Interviewer: The target is NrdH-redoxin from Rheinheimera: MSATPLVLYSTWGCHLCEEAQSLLTQQQLSFTVLDIVDDPVAFAKFRTSIPVLGAGFQYLYWPFDQESLRDFINEHSLQGK

The starting minibinder is: SNEVKDLFFLMYSNFSSNPEFAKLLEEMEERVFGGEMTIEEAIDYIYEIEEELEKEGDEEALKFMKFFRRMRELLKAEMEKQ

Folding the sequences together gives this model.
């Protein structure tokens, strides 16, 4: 079974988004970065909430830390199978 | 509109550390949100800003330009609803 792709909803110049990306990188997670400015649907949905981590239709909203990030990944991976 | 207001706030928050960009945002706030322009005029004004930022061509200018493009798209959608 393939893992659900992770998407970090962010934009350029967002300091909290940089913190979120650092947390993901520290856990060696594979993810893509989506700049909400380039995506009208994502902008409408997340413009006041970035950074947001998406896994399919599950979302982890800021603030999050290494522990809550790990919990989200574990919970979703079990549900995503 | 709430999306235009939220976008402007985001632009200010993320780009105001660059004094040239902060000055541009202050000018846009006065001209566009100060009631000086029609929505159609604002769209044209923003397009001109996009072209100038594209000509500068550095990484920060191109990223800033994308925010203006998004704002122009939002204003165009508002105009079409009228």

Designer: Every structure and change in binding discussed here is computed, not measured.

Interviewer: What happens to affinity for the target when E3L is introduced into the binder?

Designer: Predicted affinity falls sharply. In the binder's first helix, E3 rests against the target's A44 and R47, but with leucine there, no reliable binding pose emerges. Glutamate may suit this spot because it offers both carbon atoms for packing and a negative charge near the arginine.

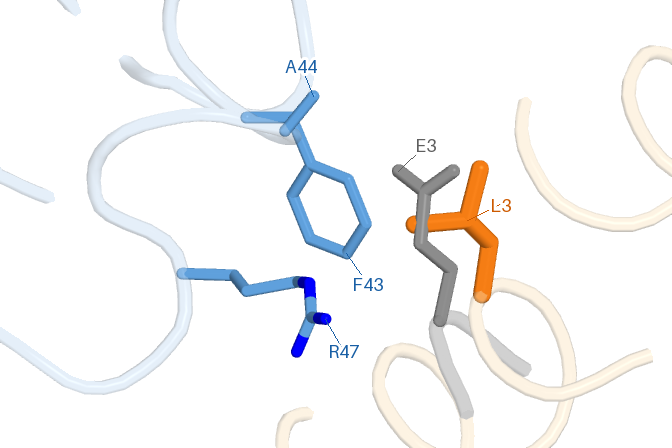
E3L is shown with the old side chain in gray, the new one in orange, and target residues F43, A44 and R47 in blue. Here and below, any dashes link polar atoms that lie close in one sampled model; the description keeps to bonds found in a majority of the models.

Interviewer: Summarise the binding consequence of E54K.

Designer: Greatly reduced binding is predicted. E54, in the binder's third helix, has no lasting contact with the target, yet the lysine variant cannot be placed with confidence. The contacts don't explain this, though reversing a charge could disturb the binder's own fold.

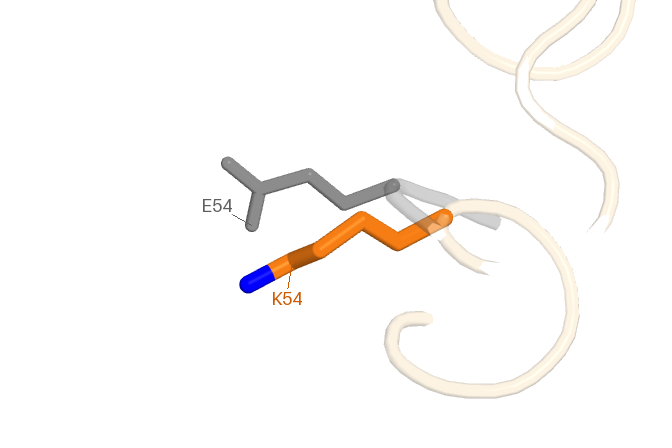
E54K is shown with no target residue close enough to be drawn.

Interviewer: What verdict would you give L10A?

Designer: Unfavourable; modelled binding goes down a long way. L10, in the first helix, only grazes the target's F43 and I50, but alanine leaves the pose uncertain. Leucine's bulk may fill space beside those hydrophobic residues or support its neighbours in the binder.

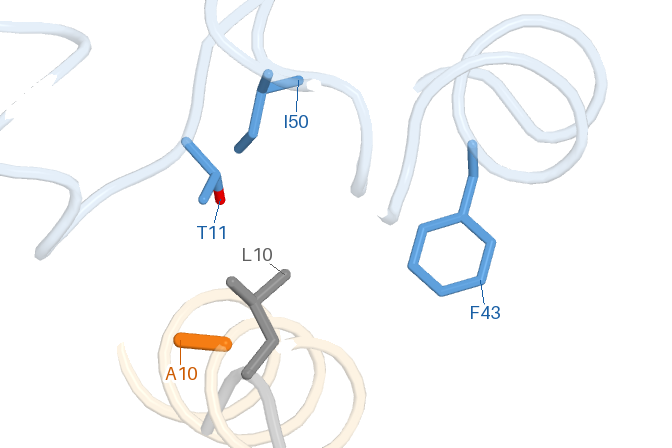
L10A is shown with target residues T11, F43 and I50.

Interviewer: Describe how the R70M variant binds compared with the parent sequence.

Designer: It is predicted to bind far more weakly. R70, in the binder's fourth helix, lies against the target's V37 and P40, while methionine yields no dependable arrangement. Methionine is also long and flexible, so I suspect arginine's charged, hydrogen-bonding tip matters.

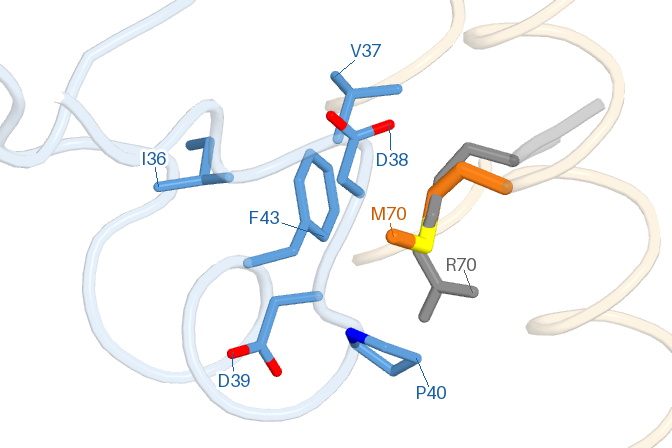
R70M is shown with target residues including V37, D38, P40 and F43.

Interviewer: Does the L7F variant hold on to the target more tightly?

Designer: Seemingly not; its predicted grip loosens greatly. L7, in the first helix, sits against the target's F43, and with phenylalanine the complex is no longer well defined. A rigid aromatic ring may be too bulky for that space.

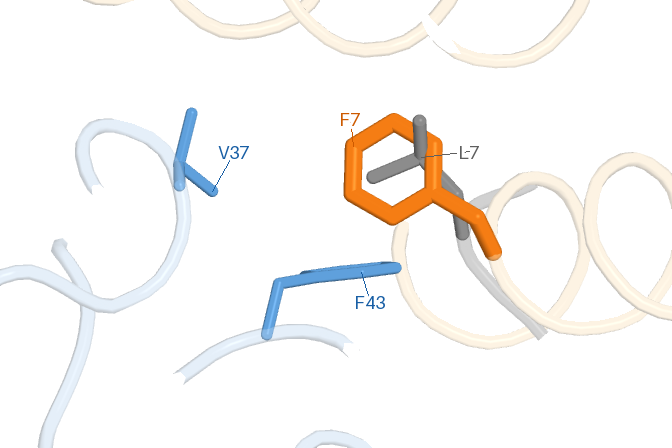
L7F is laid onto the earlier design's pose, with target residues V37 and F43.

Interviewer: What happens to affinity with L7I?

Designer: Computed affinity falls, though less than with phenylalanine. Where leucine meets the target's F43, isoleucine gives no trustworthy pose. It has the same size but branches nearer the backbone, which suggests that shape matters as well as hydrophobicity.

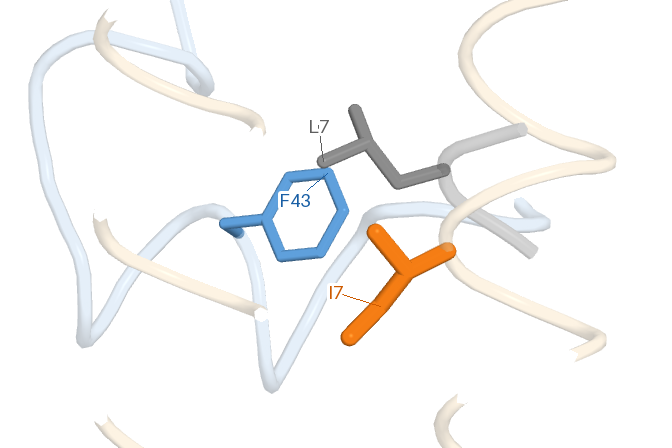
L7I is laid onto the earlier design's pose, with target residue F43.

Interviewer: Sum up what L7K does to binding.

Designer: Much weaker binding is expected. The leucine contact with the target's F43 again gives way to an uncertain placement, perhaps because lysine brings a charge into a hydrophobic contact. The starting design remains the parent sequence.

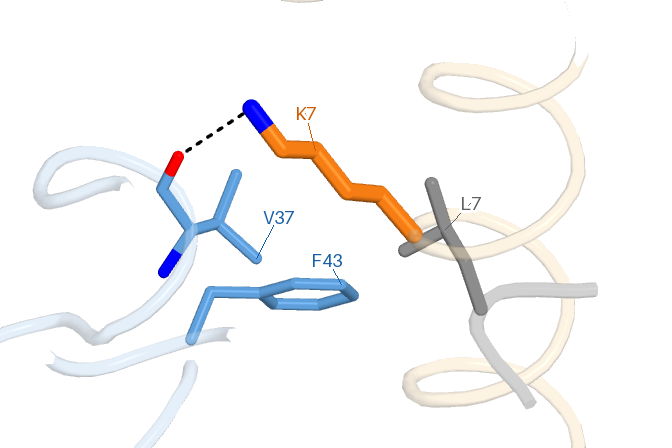
L7K is shown with target residues V37 and F43.

Interviewer: What is your verdict on K63N?

Designer: Favourable; predicted binding goes up by a large margin. At this fourth-helix position, lysine and asparagine both lean on the target's W12. The new contact appears a turn away, where the binder's K66 gains a salt bridge to the target's D35. A shorter, neutral neighbour may ease crowding or repulsion around K66, letting it reach that aspartate. K63N joins the parent sequence.

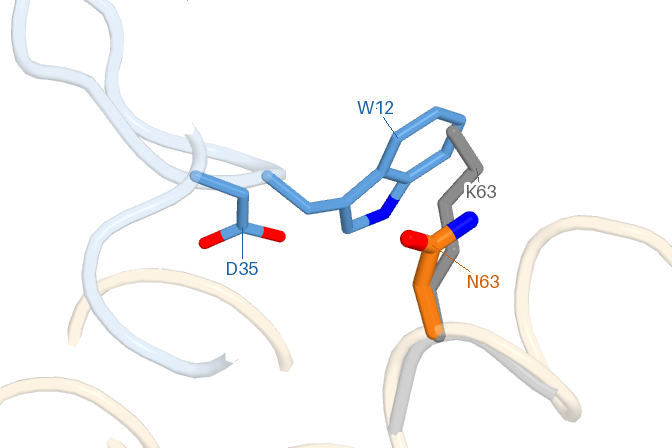
K63N is shown with target residues W12 and D35.

Interviewer: How does N2E bind compared with that parent sequence?

Designer: Far more weakly, by prediction. Near the start of the first helix, asparagine and glutamate alike only brush the target's R47. An acid near arginine might look attractive, but no salt bridge appears, and the contacts leave the loss unexplained.

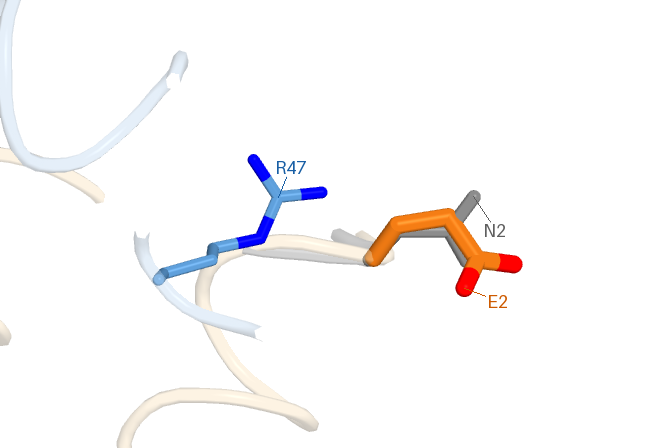
N2E is shown with target residue R47.

Interviewer: Does F67M give a tighter hold on the target?

Designer: Seemingly not; the modelled grip loosens. F67, in the fourth helix, covers the target's T11 and V37, whereas methionine keeps only V37. The broad ring probably spans the two residues in a way that a narrow chain cannot.

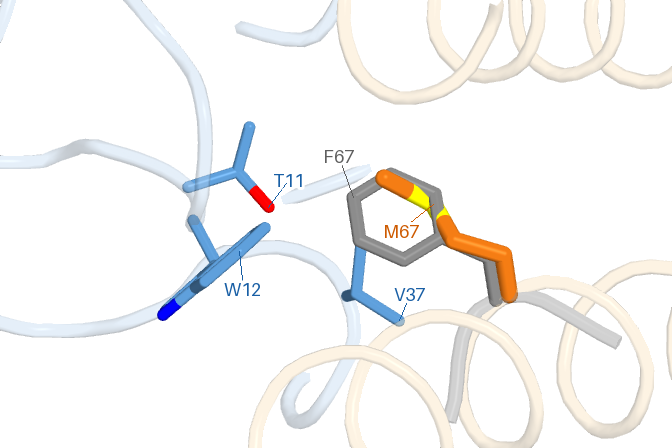
F67M is shown with target residues T11, W12 and V37.

Interviewer: What happens to affinity when E59D is introduced?

Designer: Predicted affinity holds about steady. In this trial, either acid makes only glancing contact from the fourth helix to the target's W12. Removing one carbon while keeping the charge seems to matter little here, and the parent sequence keeps E59.

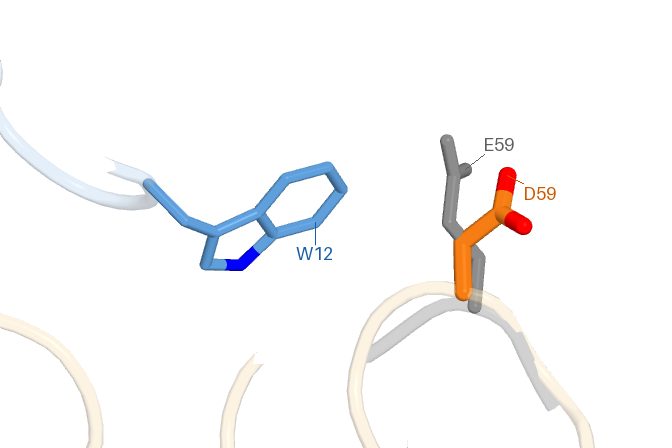
E59D is shown with target residue W12.

Interviewer: Summarise the consequence of R70V.

Designer: Sharply reduced binding is predicted. Valine still touches the target's V37 but gives up arginine's contact with P40. Elsewhere, the binder's E3 loses its packing against the target's F43 and A44, and the binder's K66 loses its salt bridge to the target's D35. Taken with the methionine result, this suggests that arginine's reach and polar tip together help seat the whole binder.

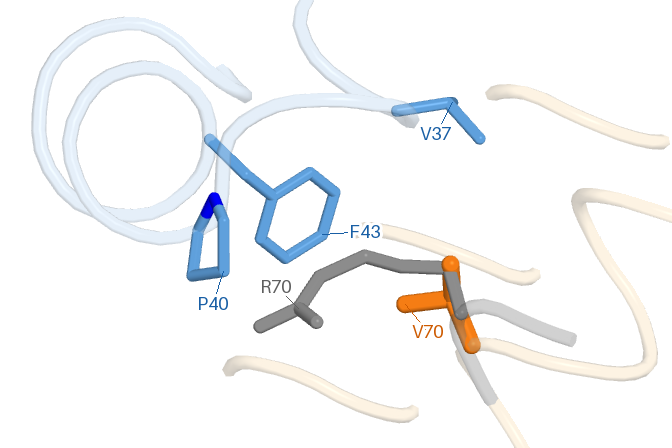
R70V is shown with target residues V37, P40 and F43.

Interviewer: What verdict does D6E get?

Designer: Unfavourable; computed binding drops steeply. D6, in the first helix, nestles against the target's R47 and T48 and forms a salt bridge with that arginine. Glutamate keeps the charge, yet no convincing pose results. This pairing apparently depends on side-chain length, unlike the loose contact at binder position 59.

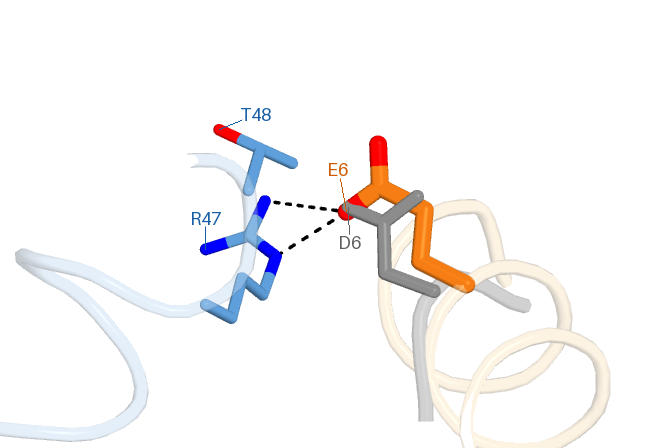
D6E is shown with target residues R47 and T48.

Interviewer: Describe how F8M binds relative to the parent sequence.

Designer: It is predicted to bind more tightly. Neither phenylalanine nor methionine at this first-helix position touches the target consistently, so the contacts offer no explanation. Better packing within the binder is one possibility. The mutation is carried forward alongside K63N.

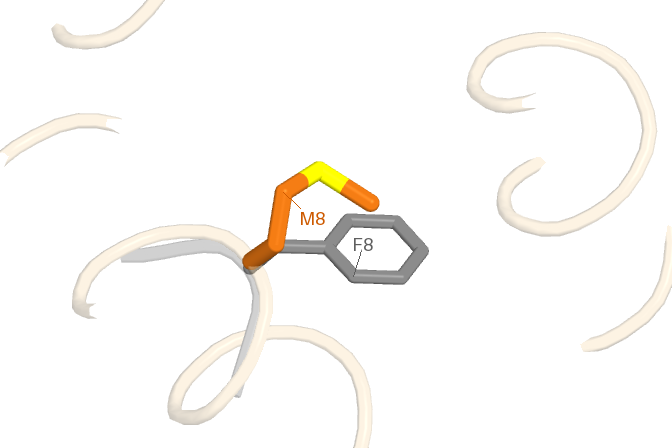
F8M is shown with no target residue near enough to be drawn.

Interviewer: Does the N14L variant hold on more tightly?

Designer: Seemingly not; its predicted grip is far looser. N14, in the first helix, makes a hydrogen bond to the backbone of the target's W12 and lies against G13 beside it. With leucine, the binder's position is unresolved. Leucine's side chain cannot make that bond, which is a likely reason.

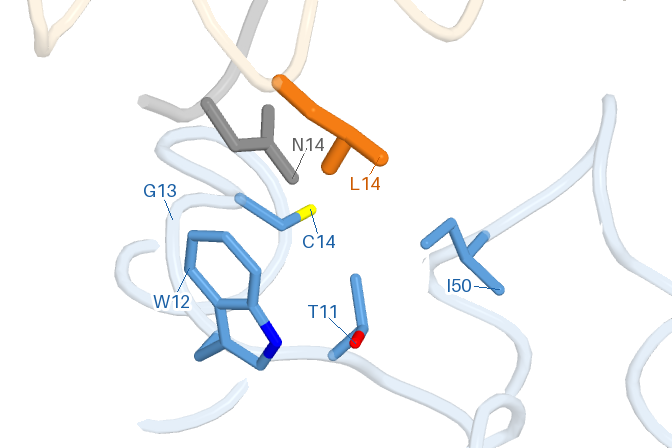
N14L is shown with target residues T11, W12, G13, C14 and I50.

Interviewer: What happens to affinity with F15A?

Designer: Modelled affinity falls a long way. F15, in the first helix, presses against the target's W12, while alanine keeps no regular contact. A methyl group is probably too small to replace the ring against tryptophan.

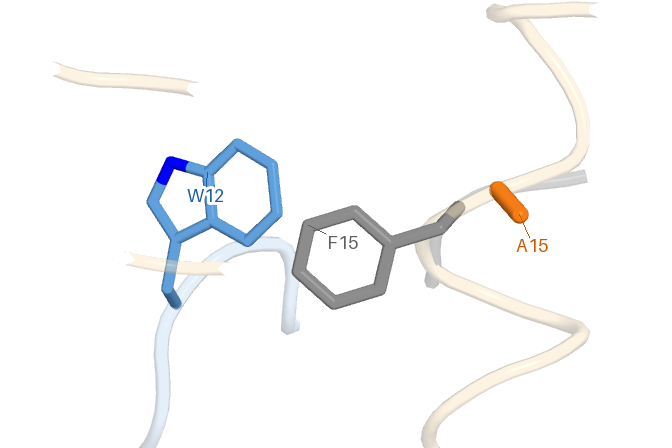
F15A is shown with target residue W12.

Interviewer: Which design comes out best overall?

Designer: F8M/K63N, which is predicted to bind far better than the starting design and has a confidently modelled interface. Its sequence is: SNEVKDLMFLMYSNFSSNPEFAKLLEEMEERVFGGEMTIEEAIDYIYEIEEELEKEGDEEALNFMKFFRRMRELLKAEMEKQ

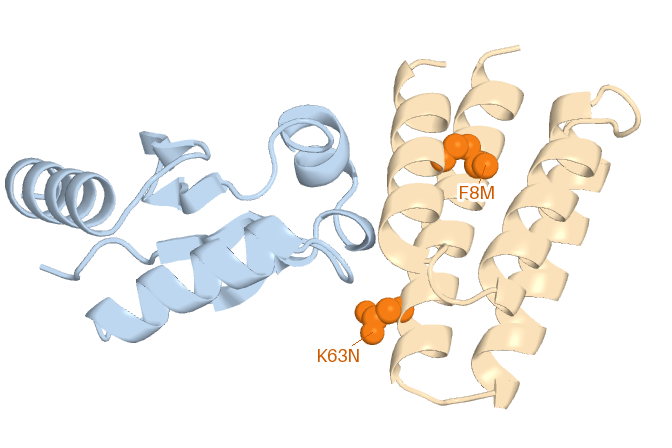
The whole final complex is shown with the target in pale blue, the binder in pale orange and the F8M/K63N side chains as orange spheres.

Interviewer: What does this target want from a binder?

Designer: The predictions favor an interface carried by the binder's first and fourth helices. On the first, they favor glutamate at 3 against the target's F43, A44 and R47, and a short acid, aspartate, at 6 to pair with R47. Leucine suits position 7 against the target's F43, as it does position 10 nearby. Position 14 calls for a hydrogen-bonding amide at the backbone of the target's W12, and 15 for an aromatic ring against that same residue.

On the fourth helix, they favor asparagine over lysine at 63 beside the target's W12, where either acid at 59 is tolerated. Lysine at 66 pairs with the target's D35 and D38, though no trial varies it. Phenylalanine at 67 spans the target's T11 and V37. Arginine at 70 meets the target's V37, P40 and F43 in the best design, and also hydrogen-bonds to the V37 backbone. Away from the interface, methionine is preferred to phenylalanine at binder position 8.

The predictions argue against trimming the binder's L10 or F15 to alanine, reshaping or charging L7, lengthening D6, and replacing E3, N14 or R70 with hydrophobic side chains. They also urge care with charge changes at binder positions 2 and 54, where a mutation can be costly despite little or no contact with the target.